# Nanobody variants against a Flavobacteriales sorting domain protein

The target is the secretion system C-terminal sorting domain-containing protein from Flavobacteriales.

Target sequence: MGTFVGLSDNFKAQTREPSSTSQKSDDGVLTAYPNPAKDFLMVKAKDSSLKIKSVIFYSILGTQLANYNVNANKAEINIERLKPGKYLIRYFLSDNTQKVTQIVKQ

Starting nanobody, numbered sequentially along the chain: EVQLVESGGGVVQPGGSLRLSCAASGFTSKDYMDAWYRQAAGIERELIASISPFDLTYYVDSVKGRFTISRDNSENTMYLQMNSLRAEDTGLYYCARRPFFDLELQYWGQGTLVTVSS

Structure prediction before any mutation:
Amino acid sequence: MGTFVGLSDNFKAQTREPSSTSQKSDDGVLTAYPNPAKDFLMVKAKDSSLKIKSVIFYSILGTQLANYNVNANKAEINIERLKPGKYLIRYFLSDNTQKVTQIVKQ
Amino acid sequence: EVQLVESGGGVVQPGGSLRLSCAASGFTSKDYMDAWYRQAAGIERELIASISPFDLTYYVDSVKGRFTISRDNSENTMYLQMNSLRAEDTGLYYCARRPFFDLELQYWGQGTLVTVSS
């Protein structure tokens, strides 16, 4: 089982990342930030009444790389093990919406 | 009864250009990854370019900046624009298609020959 949700355990060193640039992915339904991301990616459903059920990362060639169970409106995902590059995120919401968006890992 | 048919191959001088076409028929979904593969003599086919249903493209380093994959969904046709051709680009070129999320359902064309010679 390779699914991982990195919500809470990495706070001590991670406050160094700047948030002042226009660095997010926003497809009108889900916001993912920062974009580009280094070790962490925040994902948030823009509609506060919805939860994200899961988030799946794919390579740009469609290989599934990771699956995260979220079950929350917002979550921090540890992407430390992904190599730098572009990725597709497929996400599933509590209203059965599913969509794909892009992020960049540094 | 799906089908992919390549065209546009031929003989061209180094530095020249060709545009390959691949007509698709019989496919029922719109979530395909479309790709071009190249096979030189004695070598396995290699992926050289792809385009996802989300318009994210990939190119192998040896063709970046010279080749452009595109598609016209209204005509069910994908293309490979090849510029600044080199002798090492000689080979059989195959178009390929699969559902983006189903890696086992790859479909292939029959191939079109590109020869780059002086």

All structures and outcomes here are computed predictions, and none has been tested by experiment.

## The CDR2 flank and the CDR3 contacts

Q: What does S50W do in the binder's CDR2?

A: The mutant ranks about the same as the start, which remains the parent sequence. The small serine only grazes target loop residue L61, whereas tryptophan rests against both target F11 and L61. The binder also shifts, parting its L47 from target L61, its L56 from target L88 and its Y58 from target I60. These losses may cancel the new packing.

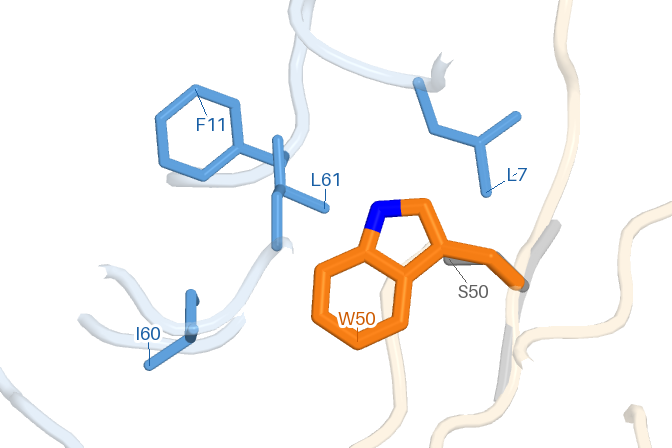
S50W is shown near target L7, F11, I60 and L61, with the old binder laid onto the new pose, the old side chain gray, the new one orange and target residues blue. These views use one predicted model apiece and draw its polar contacts as dashes; the text goes by what most predictions agree on, which may be fewer bonds.

Q: How does F101D, in the binder's CDR3, fare?

A: It ranks far worse. The phenylalanine lies against Y58, R90 and V100 on the target's strands, and with aspartate the binder can no longer be placed reliably. A short, charged side chain probably cannot cover this largely nonpolar patch, even with the positive charge of target R90 nearby.

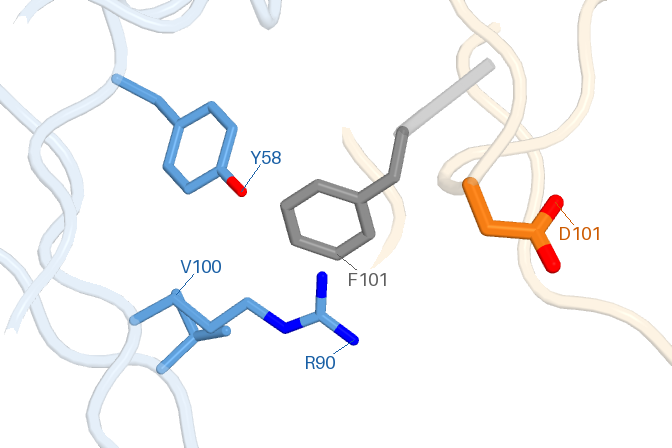
F101D is overlaid on the parent's pose beside target Y58, R90 and V100.

Q: What about R98N+F100Y+F101D, all in CDR3?

A: This mutant also ranks far worse. In the parent sequence, binder R98 hydrogen-bonds to the backbone of target L61, while binder F100 covers target I60, L61, G62 and L88. The mutant's binding mode is uncertain. Since F101D is so damaging alone, the result says little about the other two edits.

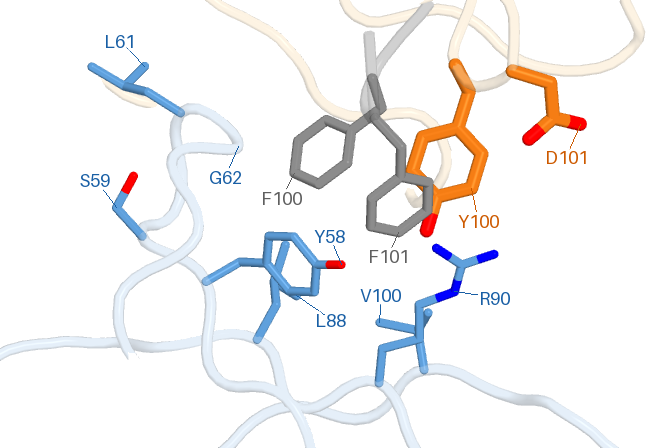
F100Y and F101D are overlaid on the parent's pose near target Y58, L61, G62, L88, R90 and V100.

## CDR1 and CDR3 around target L88 and V100

Q: What follows from D31Y+M33L in the binder's CDR1?

A: The pair ranks better and becomes the parent sequence. Binder D31 has no stable partner, but Y31 reaches target V100, and L33 keeps methionine's contact with target L61. Binder P53 now meets target L88, and binder F54 extends to target T101 and Q102. Meanwhile, binder L47 leaves target L61 and binder Y58 leaves target I60. Broader coverage of the strands may explain the gain, though neither edit is tested alone.

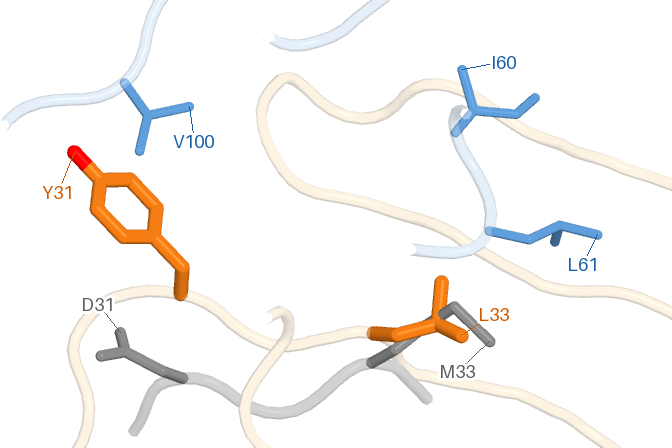
D31Y and M33L appear with target I60, L61 and V100.

Q: Where does S29F+F100I+L105N, spanning CDR1 and CDR3, leave the binder?

A: It ranks better, and all three edits are carried forward. Binder positions 29 and 105 have no lasting target contact before or after. Binder F100 spans target Y58, I60, L61, G62 and L88, while the smaller I100 keeps only G62 and L88. Its neighbour F101 now reaches those two target residues as well. Isoleucine may leave that ring more room to settle, but the other edits could contribute indirectly.

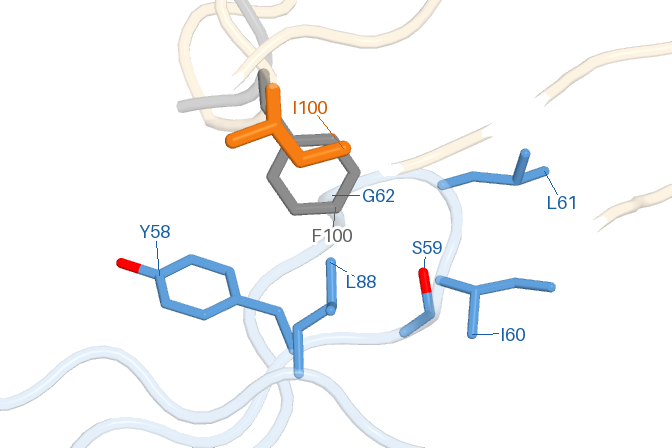
F100I is shown with target Y58, S59, I60, L61, G62 and L88.

## CDR2 and CDR3 across the target's loop and strands

Q: What is the effect of S52T+L56Y+F101Y?

A: The mutant ranks far worse. In the parent's CDR2, S52 hydrogen-bonds to the backbone of target I60, and L56 sits against target I60, K86 and Q102. Binder F101 covers target Y58, G62, L88, R90 and V100. Every edit adds bulk, so crowding could be why no dependable complex is predicted, but the blame cannot be assigned to one of them.

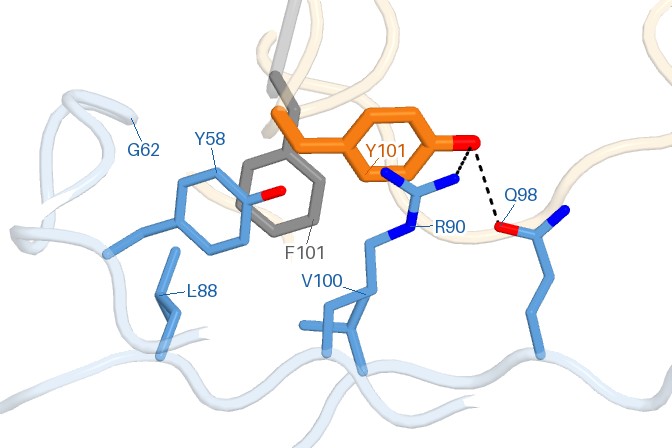
F101Y is shown among target Y58, G62, L88, R90, Q98 and V100.

Q: How does the binder respond to F101T alone?

A: It ranks far worse than the parent sequence. The ring that bridges target loop residue G62 and the neighbouring strands is gone, and the binder's placement becomes doubtful. Threonine is uncharged, so the earlier aspartate result probably reflects more than charge. Both replacements lack a broad hydrophobic face.

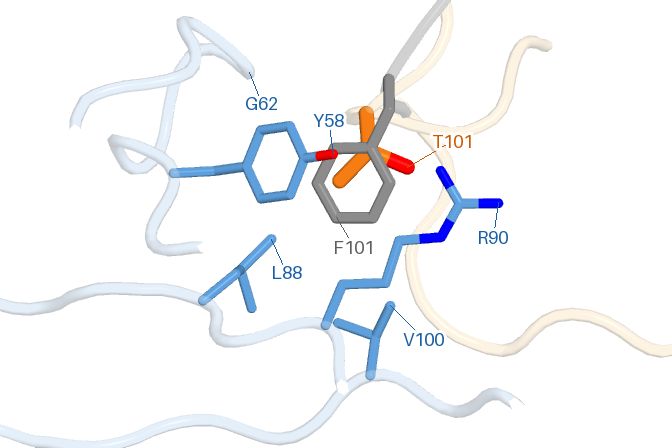
F101T appears beside target Y58, G62, L88, R90 and V100.

Q: What comes of Y31N+S52A+I100F, with an edit in each CDR?

A: The ranking is essentially unchanged, and the parent sequence stays. Binder N31 only brushes target V100, and A52 gives up the hydrogen bond to target I60. The restored F100 spreads back over target Y58, I60 and L61, while binder F101 withdraws from target G62 and L88, suggesting that the two rings compete for space. Binder L56 gains target L88 and binder Y58 gains target I60, but binder L33 loses target L61. Gains and losses appear to balance.

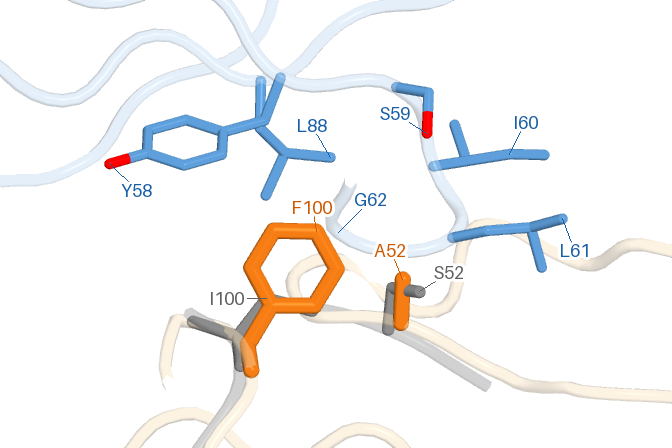
I100F and S52A are shown with target Y58, S59, I60, L61, G62 and L88.

Q: How does Y31D+R98G compare with the parent sequence?

A: It ranks far worse. The edits remove the binder's ring at target V100 and the arginine that bonds to the backbone of target L61, and no trustworthy arrangement emerges. Glycine may also loosen CDR3. The starting binder is modelled on the target with D31, which casts suspicion on R98G without isolating it.

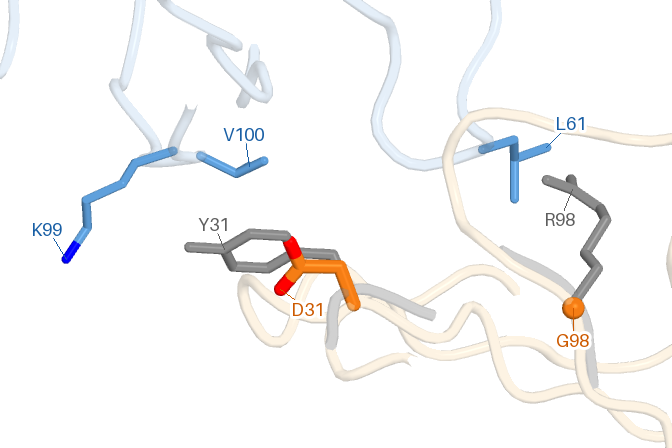
Y31D and R98G are overlaid on the parent's pose near target L61, K99 and V100.

Q: What happens with P53Q+R98L+F101Y?

A: This combination ranks far worse. Binder P53 and F101 both meet target L88 in the parent, but the mutant's contacts are too uncertain to read. Glutamine and tyrosine bring polar groups to nonpolar positions, and leucine cannot supply the side-chain hydrogen bond of binder R98. Any of these changes could be responsible.

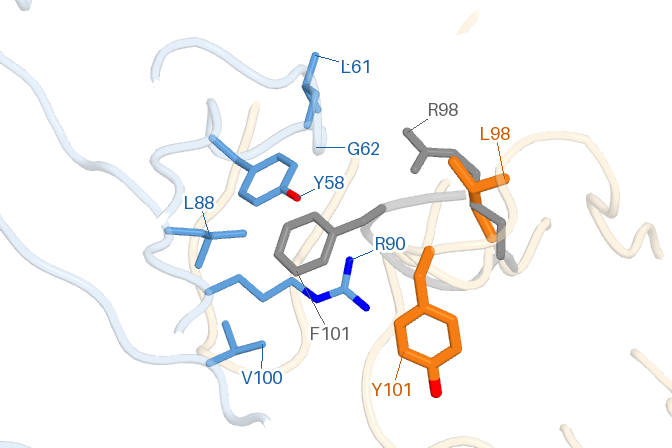
F101Y and R98L are overlaid on the parent's pose with target Y58, L61, G62, L88, R90 and V100.

Q: What does S50R+F54L+Y58K do within the binder's CDR2?

A: The result ranks far worse. In the parent, binder F54 lies across target L88, V100, T101 and Q102, while binder Y58 leans on target L61 and binder S50 skims it. The mutant has no well-defined position on the target. Two positive charges beside a leucine, together with the loss of a ring over the strands, plausibly make a poor match.

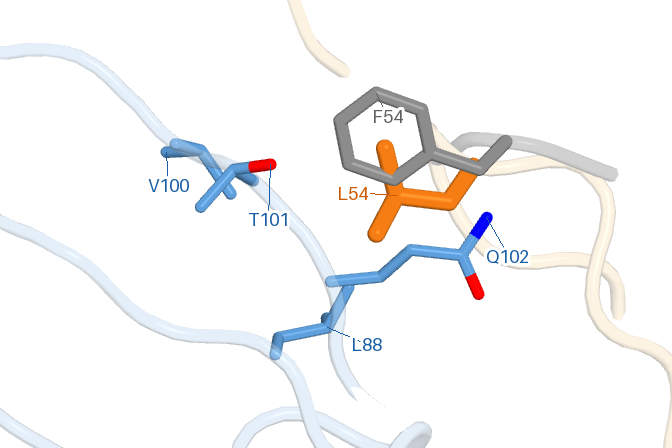
F54L is overlaid on the parent's pose beside target L88, V100, T101 and Q102.

## Along CDR3 and its neighbouring loops

Q: How does the single binder edit F101R turn out?

A: It ranks far worse. Arginine is long enough to reach across the target patch that phenylalanine covers, yet the predicted complex is unreliable. Repulsion from target R90 may contribute. Taken with aspartate and threonine, however, the simpler inference is that this site favors a large nonpolar surface.

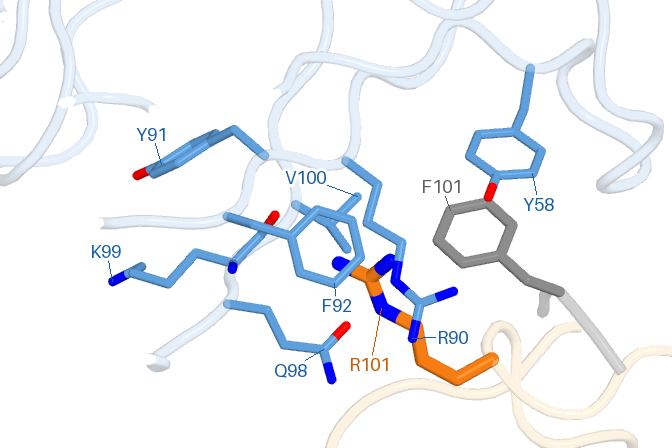
F101R is overlaid on the parent's pose near target Y58, R90, F92, Q98 and V100.

Q: Where does F54L+F101D+L103I land?

A: It ranks far worse than the parent sequence. Binder F54 and F101 share target L88 and V100, and binder L103 touches target G62. With all three replaced, no clear binding mode remains. F101D, already damaging in the starting design, could account for the drop without the two milder edits.

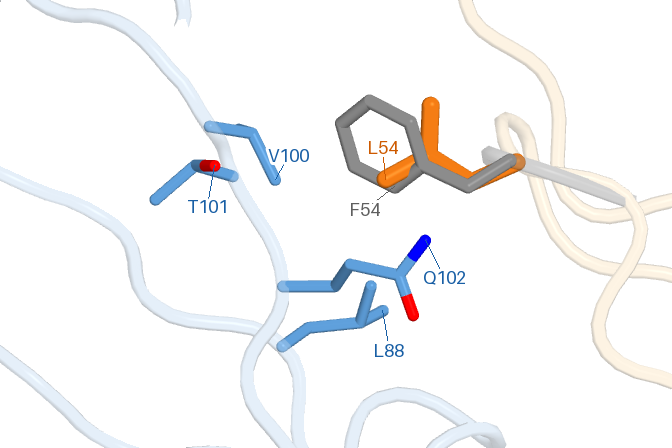
F54L is laid onto the parent's pose with target L88, V100, T101 and Q102.

Q: What does L103V change in the binder's CDR3?

A: The mutant ranks worse, though the drop is smaller than for the edits at position 101. Leucine reaches target G62, whereas the shorter valine makes no persistent contact, and binder F101 also loses target L88. Both side chains are hydrophobic, so reach and shape probably matter here, perhaps by helping to position F101.

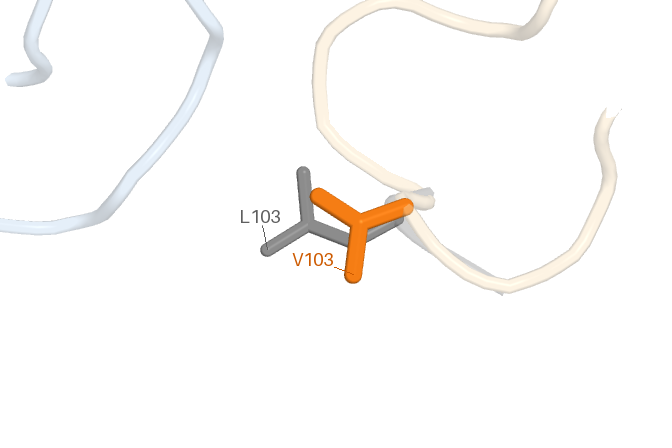
L103V is shown with the old binder laid onto the new pose and no target residue close enough to draw.

Q: How does P53Y+F54R+F101L fare?

A: It ranks far worse. All three original binder residues gather around target L88, and the mutant cannot be placed with any certainty. Leucine keeps position 101 hydrophobic, but it arrives with added bulk at 53 and a charge at 54. Whether leucine alone could stand in for the ring remains open.

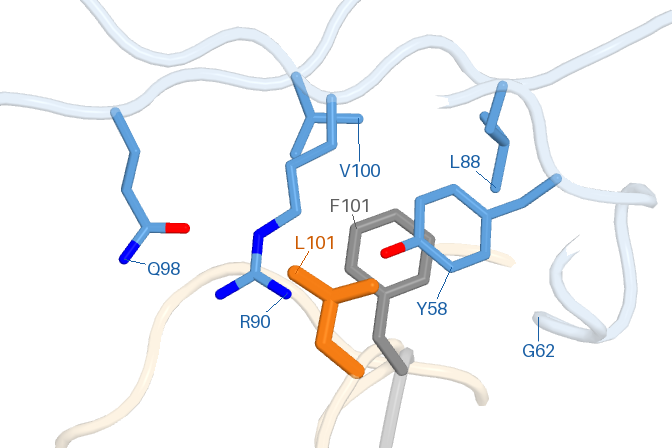
F101L is overlaid on the parent's pose among target Y58, G62, L88, R90, Q98 and V100.

Q: What is the outcome of Y32D+R98G, in CDR1 and CDR3?

A: The pair ranks far worse. Binder Y32 has no regular target partner, so the only direct interaction edited away is the bond from binder R98 to the backbone of target L61. Its loss may explain why the complex becomes uncertain, although Y32 could also support the binder's own loops.

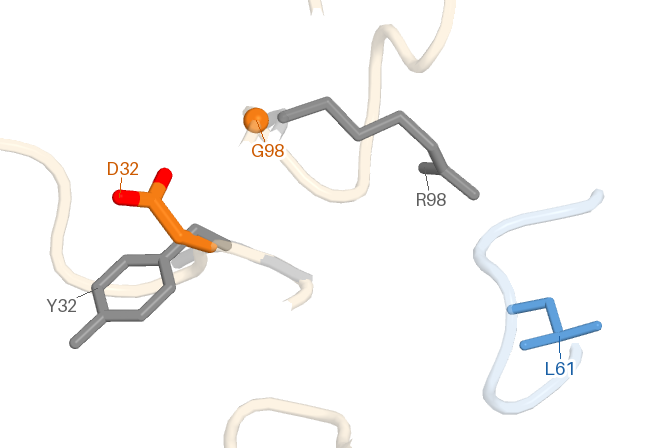
R98G and Y32D are overlaid on the parent's pose with target L61.

Q: What about the adjacent CDR3 edits I100W+F101T?

A: Together they rank far worse. The parent's I100 and F101 share target G62 and L88, while the mutant finds no convincing fit. F101T has a similar outcome alone, so a large ring at binder position 100 apparently cannot make up for the one removed from 101.

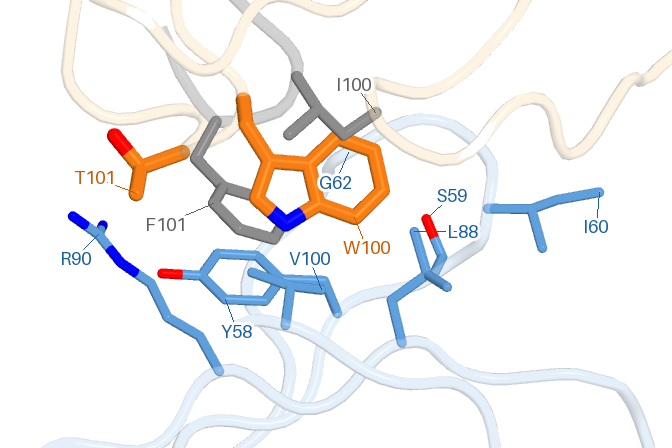
I100W and F101T appear with target Y58, I60, G62, L88, R90 and V100.

## Around target V100 and I60

Q: How does Y31P+L56F+F101I affect the binder?

A: The mutant ranks far worse. It removes the binder's Y31 and F101 rings from target V100 and enlarges the side chain facing target I60, K86 and Q102. The predicted placement is too unsure to reveal new contacts. Lost packing, crowding or a proline-induced change in CDR1 could each play a part.

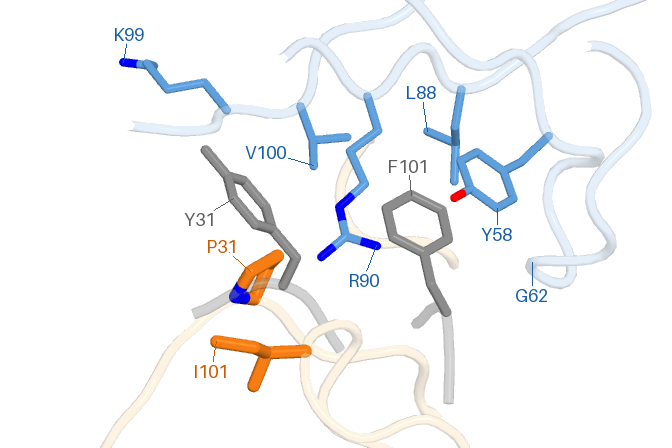
F101I and Y31P are overlaid on the parent's pose near target Y58, G62, L88, R90, K99 and V100.

Q: What does S52A do by itself in the binder's CDR2?

A: It ranks better and is carried forward. Serine's hydrogen bond to the backbone of target I60 disappears, and alanine makes only glancing contact there, so the contacts do not explain the gain. Possibly the bond does not repay the cost of removing water from the hydroxyl. Since Y31N+S52A+I100F ranks level with the same parent, Y31N and I100F together seem to cancel this benefit.

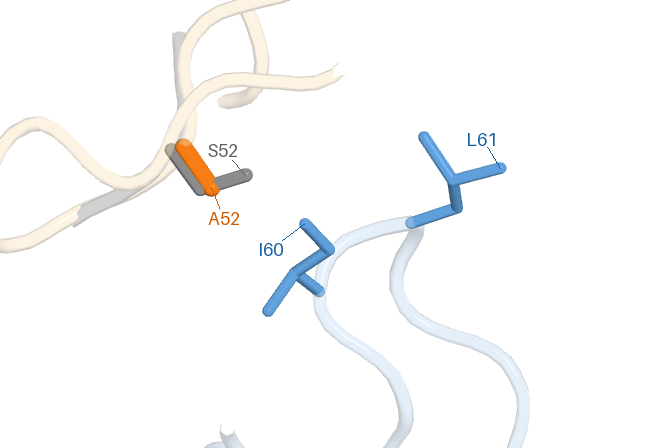
S52A is shown beside target I60 and L61.

## The whole interface

The best design overall carries S29F+D31Y+M33L+S52A+F100I+L105N. It ranks far better than the start, and its interface is predicted with confidence.

Final sequence: EVQLVESGGGVVQPGGSLRLSCAASGFTFKYYLDAWYRQAAGIERELIASIAPFDLTYYVDSVKGRFTISRDNSENTMYLQMNSLRAEDTGLYYCARRPIFDLENQYWGQGTLVTVSS

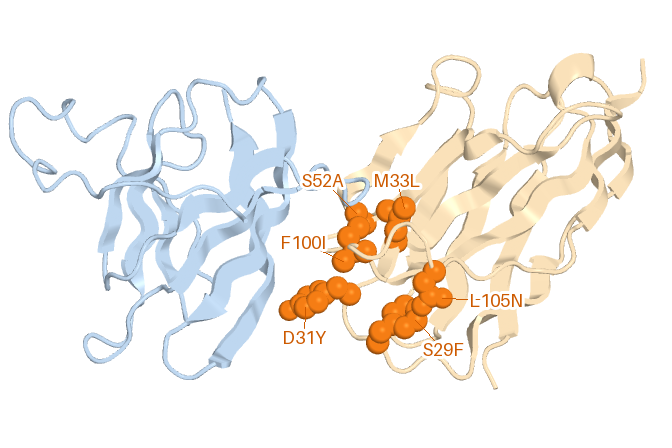
The whole final complex is shown with the target pale blue, the binder pale orange and the side chains that differ from the start as orange spheres.

The predictions favor a mostly hydrophobic binder surface that covers the target's strands around L88 and V100 and its loop from I60 to G62. The clearest preference is for phenylalanine at binder position 101. Aspartate, threonine and arginine each rank far worse there, as do tyrosine, leucine and isoleucine, though those three appear only alongside other edits.

Over the strands, the favored binder has aromatic Y31 and F54, with P53 beside target L88. At the target loop, it sets L56 against I60, its own Y58 against L61, and R98 within hydrogen-bonding reach of the L61 backbone. Support for these choices comes from contacts and combined edits, as it does for the compact I100 next to F101. Single edits favor alanine over serine at binder position 52 and leucine over valine at 103.

For better predicted binding, avoid charged or small polar replacements for the binder's contacting rings, keep R98, and do not shorten L103. Extra bulk at binder positions 50 and 100 shows no advantage, so the predictions favor keeping those side chains modest and leaving room for F101.